Side-chain replacements in a minibinder against a MaoC domain dehydratase

An arginine on a helix of the target, a MaoC domain protein dehydratase from Pseudomonadota, was the most distinctive residue of the site. It offered a positive charge on a surface that also presented a proline, a leucine and a phenylalanine, all in loops. Every structure and effect on binding described here was predicted by computer, not measured.

The target sequence was: MKFSDKNYFEDLEIDFTYETPAITVSEAHILGFAGLTGDFTDVHVDETFAQEMGFKGRLAHGLLVLGLIDALKNRCLVSFHVVAALNWNWQFSEPVYIGDRLRAKLTIKEKRLTSKGNRGIVTLGIQGINQDENVVQEGTNQIMVLTRP

The 63-residue minibinder began as: SPKEEAIEELEELAQEVKKAFKGIGGILEKEGLATPKILQKLQEAYVEIQNSIDDLIDAIAAL

The two are predicted to dock like this:
């Protein structure tokens, strides 16, 4: 693994783990995501409704939180020569509220070359973790990474 | 504003910290000293510093 520059497929070590810095979930994130996507479902935007449903307050959208977790990768010291994101397999396990502090823990689970051999597919195991050390979202992300020229 | 100016300086510091840690990583890699244990400590230190900068930004923003 390299920290000085982006890693090529060959530099990647299975079972290598790393963590992101944290981000605090804000009202601006939720309202911004609702405005961008059109998802104004009441549990996300109506405090009274959310509390009547038994929640602490408004919930962050599950996909907003996934997007925040994915973006936290860009704040890591470790980085890859990514060509494309291929898929996500993702679980939404706990509600996320305004003021929650999220970070991610990442593990390189698998890597394989494509049939052409000029690129590789990497499977990242990812856990999104809150301020209470609870896993709020988790799963896998497959990315395509350059091989060394 | 002084508040926004202070936050901007801290955001710049966060970028300079990243650059410095990449430089440290490069020195260790070149000398064959980038063991798994050392790399783990380097990334842990990096994350702690970045979180401390973010905490200070948040505290200033709340003033």
């Amino acid at each position: 693994m390299k920290f000085s520059d982006k890693n090529y497929f060959e530099d990647l070590e299975i079972d290598f783990t790393y963590e992101t810095p944290a981000i605090t979930v804000s009202e601006a994130h939720i309202l911004g995501f609702a405005g961008l996507t059109g998802d104004f479902t009441d549990v996300h935007v109506d405090e009274t409704f959310a509390q009547e449903m038994g929640f602490k307050g408004r919930l962050a959208h599950g996909l907003l939180v996934l997007g925040l977790i994915d973006a936290l990768k860009n704040r890591c010291l470790v980085s890859f020569h990514v060509v494309a994101a291929l898929n996500w397999n993702w679980q939404f396990s706990e509600p996320v509220y305004i003021g929650d502090r999220l970070r991610a823990k990442l593990t390189i689970k698998e890597k394989r070359l494509t049939s052409k051999g000029n690129r590789g597919i990497v499977t990242l195991g990812i856990q999104g973790i809150n301020q209470d050390e609870n896993v709020v979202q988790e799963g896998t992300n497959q990315i395509m990474v350059l091989t060394r020229p | 504003s002084p508040k926004e100016e202070a936050i901007e300086e801290l955001e710049e510091l966060a970028q300079e910290v990243k650059k410095a840690f990449k430089g440290i990583g490069g020195i260790l890699e070149k000398e064959g000293l980038a063991t798994p244990k050392i790399l783990q400590k380097l990334q842990e230190a990096y994350v702690e510093i970045q979180n401390s900068i973010d905490d200070l930004i948040d505290a200033i923003a709340a003033l």

Two binder helices faced the site, the first carrying positions 18 to 29 and the second positions 39 to 55. Each variant was made from, and compared with, the best design so far, called the parent sequence.

The first replacement, Q50→M, changed a binder glutamine that lay against target P21. The variant ranked about level with the parent sequence. Methionine kept the proline contact and added no other, so a less polar side chain seemed to offer little here.

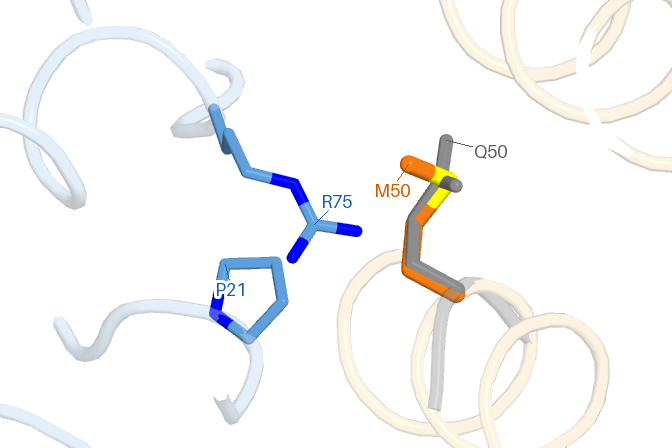
Q50→M is shown with target P21 and R75, the old side chain in gray, the new one in orange and target residues in blue. Each close-up shows one of several predicted models, with close polar atoms joined by dashes; the text follows the consensus of the predictions, so the two can differ.

K22→R altered a lysine that only grazed target F3, S4 and L77. The ranking hardly moved. Arginine rested on target S4 and hydrogen-bonded to S79, but these contacts brought no evident benefit, and lysine was retained.

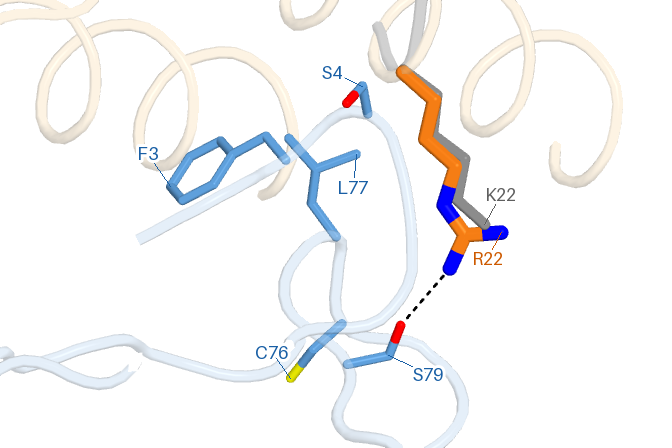
K22→R is shown with target F3, S4, C76, L77 and S79.

In V47→E, glutamate took the place of a valine touching target T20. This variant scored below the parent sequence. It could not be placed reliably on the target, so its contacts offered no explanation, although a carboxylate may have been unwelcome so near target E19.

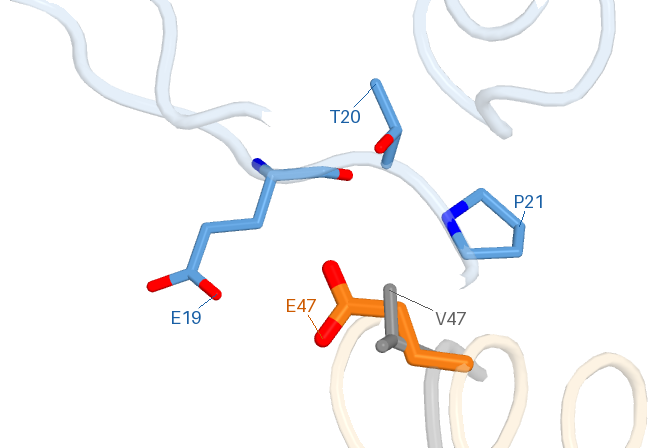
V47→E appears beside target E19, T20 and P21.

V47→A shortened the same valine over target T20. The result was essentially a tie, and valine stayed. Alanine touched target P21, while binder L39 gained contacts with target M1 and F16, and binder Q43 exchanged its contact with target Y18 for a hydrogen bond to the E19 backbone. Binder K18 and Y46 lost their hydrogen bonds to the target backbone, so gains and losses may have cancelled.

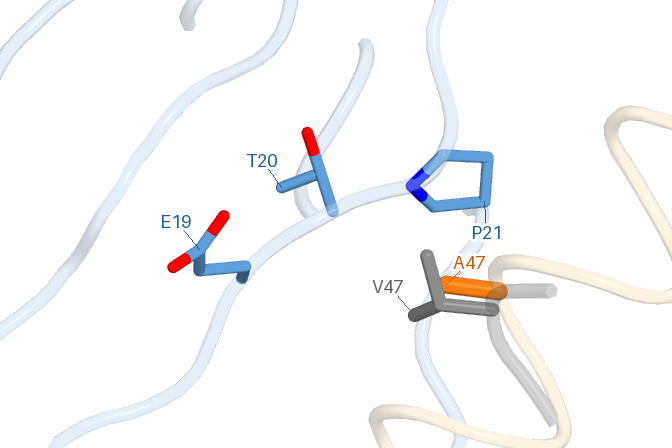
V47→A appears beside target E19, T20 and P21.

Q50→D put a short acidic side chain where glutamine had rested on target P21. It ranked better, and this variant became the parent sequence. Aspartate kept the proline contact and formed a salt bridge with target R75, against which binder Y46 now also packed. Pairing with the arginine's charge, which neither glutamine nor methionine could do, was the likely advantage.

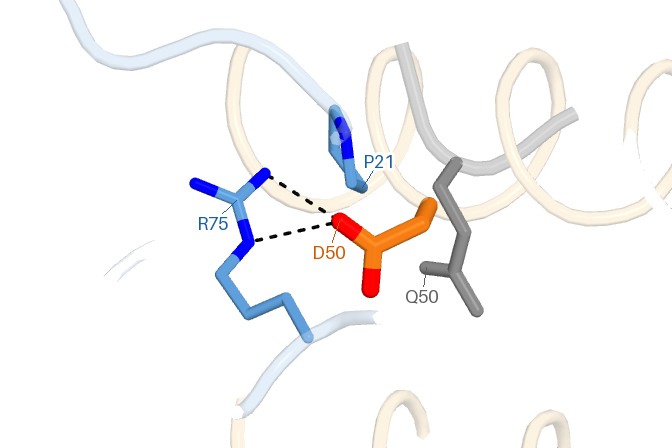
Q50→D is drawn with target P21 and R75.

Y46→L replaced a tyrosine that lay across target R75, C76 and L77 and hydrogen-bonded to the R75 backbone. The variant scored far below the parent sequence, and no dependable bound arrangement emerged. Leucine had neither the broad ring nor the hydroxyl, and either loss could have been responsible.

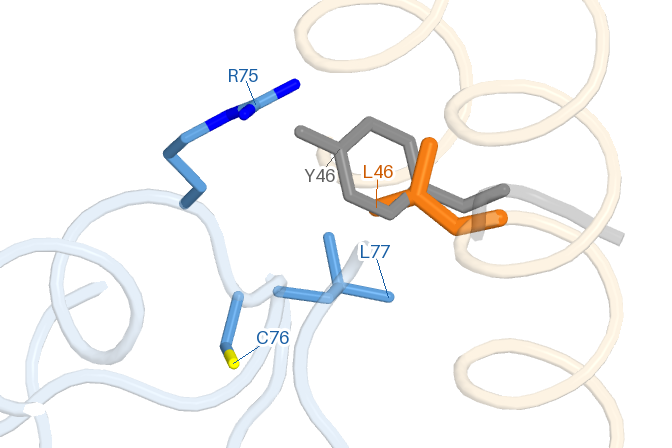
Y46→L is drawn with target R75, C76 and L77.

V47→I added one carbon to a valine that by then touched target T20 and P21. This scored above the parent sequence and was carried forward with D50. Isoleucine met both residues and reached target E19 as well. It probably covered this stretch more fully than valine or alanine, without bringing the charge of glutamate.

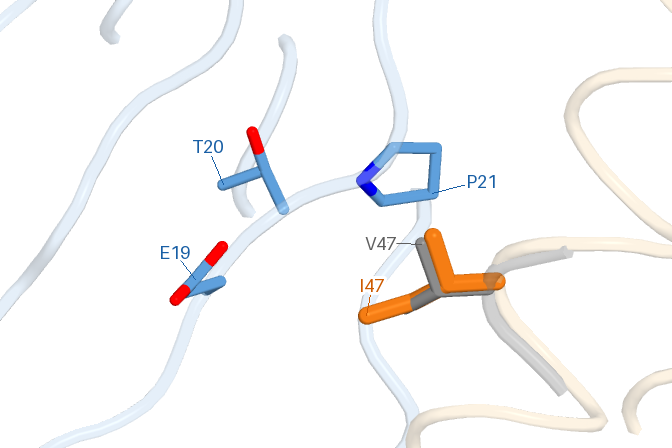
Target E19, T20 and P21 accompany V47→I.

D54→S removed an aspartate that both leaned on target R75 and formed a salt bridge with it. The variant ranked much as before and was not adopted. Serine made only marginal contact with target A22 and R75, which suggested that a second acidic partner for the arginine was dispensable with binder D50 present.

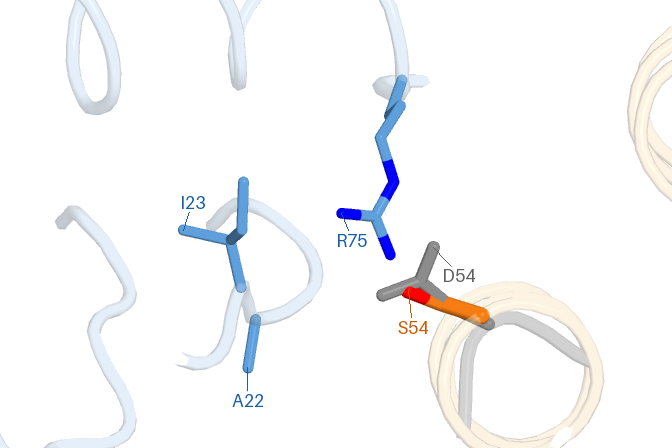
Target A22, I23 and R75 accompany D54→S.

D50→Q restored the original glutamine in place of the aspartate that contacted target P21 and paired with R75. The reversion ranked far worse. Glutamine still touched the proline, but the salt bridge was gone. Binder I47 and N51 also lost their packing against target P21, and binder D54 its packing against target R75. The aspartate therefore appeared to help seat its neighbors as well as supply a charge.

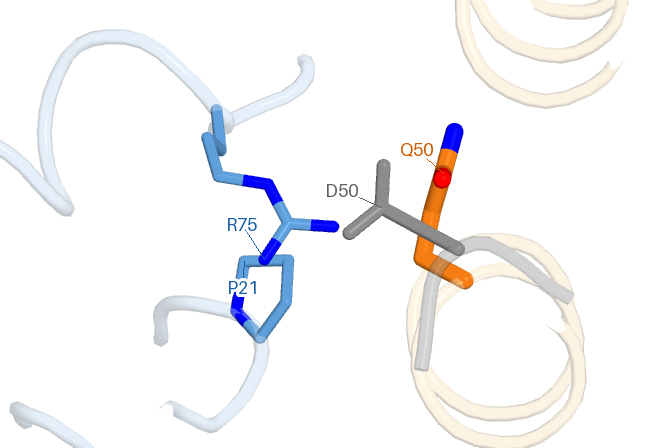
D50→Q is shown with target P21 and R75.

On the first helix, E29→D shortened a glutamate that hydrogen-bonded to target S4 and the backbone of F3. Little changed in the ranking, and glutamate remained. Aspartate made no persistent contact with the target, implying that those bonds were worth little, perhaps because water could substitute for them.

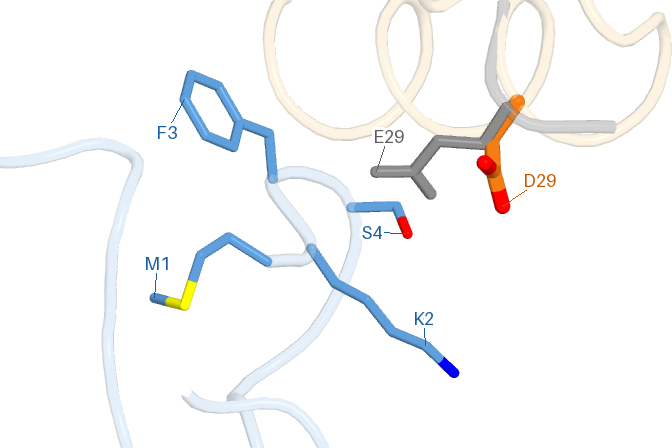
E29→D is shown with target M1, K2, F3 and S4.

L39→A trimmed a leucine resting against target F3. The variant scored on a par with the parent sequence, which was kept. Alanine still reached the phenylalanine, so the bulk of leucine seemed unnecessary.

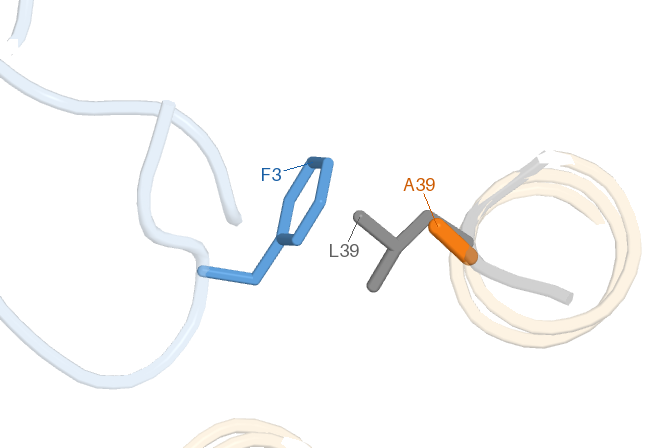
L39→A appears beside target F3.

G25→A added a methyl group at a first-helix glycine that scarcely reached target S4. It ranked better and joined I47 and D50 in the parent sequence. Alanine fitted against target F3 and S4, although binder I47 lost its contact with target T20. The methyl probably filled a small gap, and alanine's greater preference for helices may also have helped.

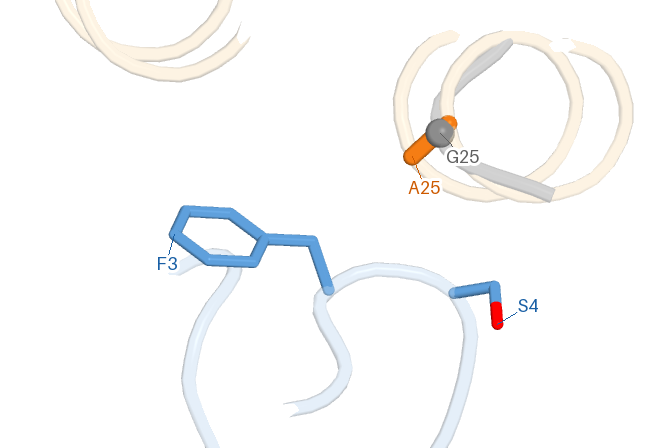
G25→A appears beside target F3 and S4.

K18→M exchanged a lysine that hydrogen-bonded to the backbone of target N74. The two sequences ranked about equally, so lysine stayed. Methionine lay against target R75 instead, a contact that may have offset the missing bond.

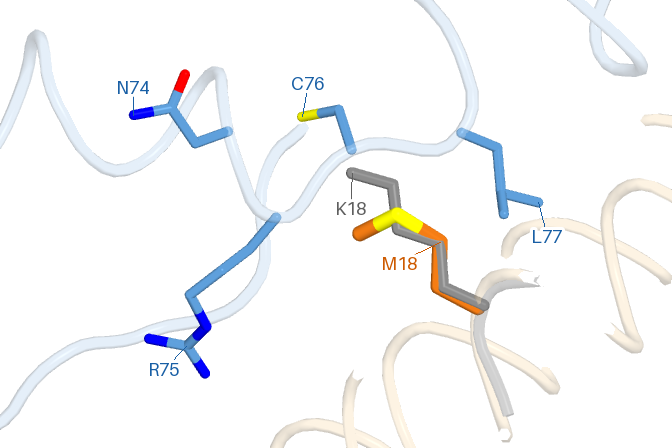
K18→M is drawn with target N74, R75, C76 and L77.

D54→S was then made in the parent sequence containing A25, where the aspartate still packed and paired with target R75. Again the ranking was practically unchanged, and the replacement was left out. Serine merely brushed target A22 and R75, supporting the view that this salt bridge was secondary.

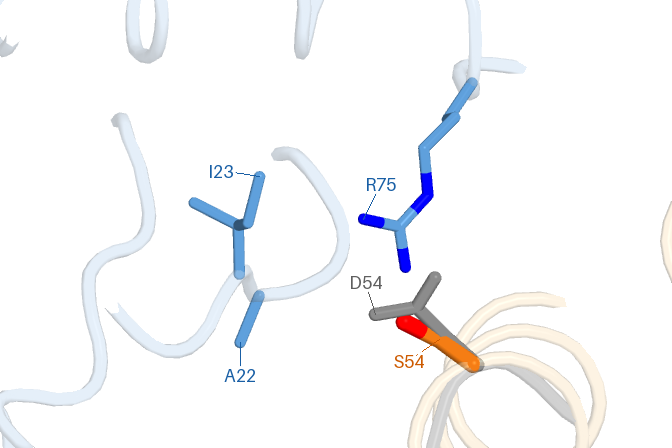
D54→S is drawn with target A22, I23 and R75.

Q43→E placed a negative charge where glutamine touched target F3. It scored neither clearly above nor below the parent sequence and was not retained. Glutamate kept that contact, and binder I47 gained one with target E19. The similar shapes of the two side chains may have mattered more than their charge.

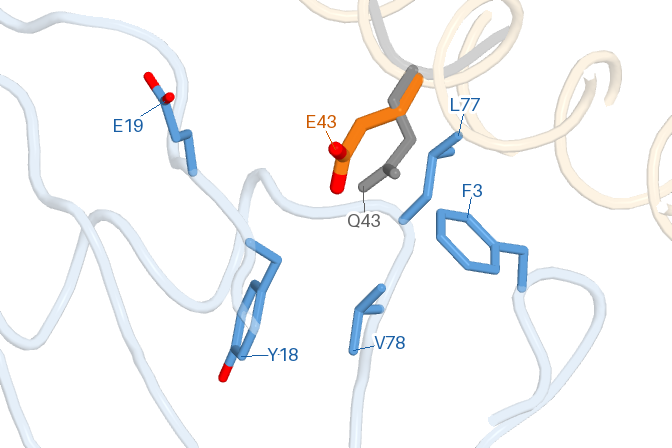
Target F3, Y18, E19, L77 and V78 accompany Q43→E.

L39→E substituted an acid for the leucine against target F3. This variant also ranked alongside the parent sequence. Glutamate maintained the contact, while binder K18 gained a hydrogen bond to the backbone of target C76 and binder K22 lost its packing with target L77. As with alanine, the position appeared undemanding.

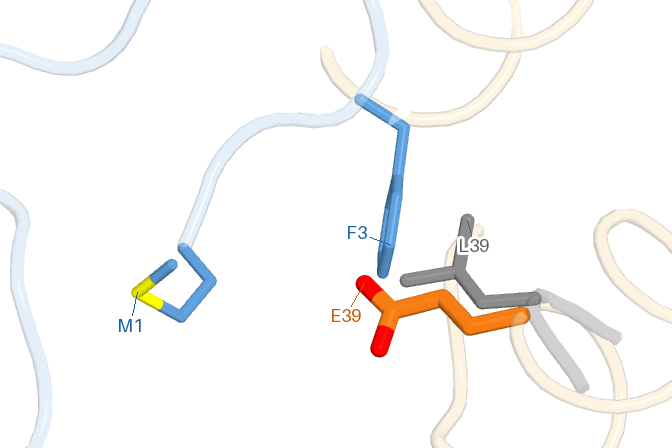
Target M1 and F3 accompany L39→E.

The best design overall carried G25→A/V47→I/Q50→D. It ranked far better than the starting design, and its interface was predicted with confidence.

Its sequence was: SPKEEAIEELEELAQEVKKAFKGIAGILEKEGLATPKILQKLQEAYIEIDNSIDDLIDAIAAL

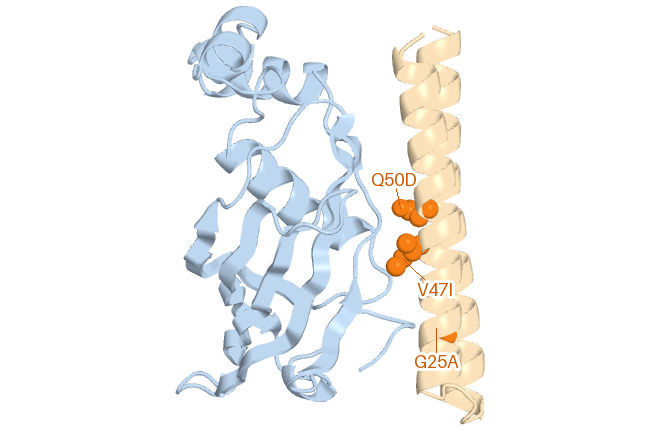
The whole final complex is shown with the target in pale blue, the binder in pale orange and the side chains of G25→A/V47→I/Q50→D as orange spheres.

Taken together, the predictions favored a binder built around target R75 and P21. They preferred tyrosine at binder position 46, spanning target R75 to L77, and aspartate at position 50, touching the proline while pairing with the arginine. A branched hydrophobic isoleucine at position 47 and a small alanine at position 25, against target F3 and S4, completed the preferred set. Binder F21, N51 and D55 also contacted the target but were never varied, so their importance remained unknown.

Binder positions 18, 22, 29, 39, 43 and 54 tolerated the replacements tried, even when a hydrogen bond or salt bridge disappeared. The predictions argued against leucine at position 46, glutamate at 47 and giving up the aspartate at 50. Negative charge was thus favored specifically where it met target R75 from position 50, and adding it elsewhere brought no gain.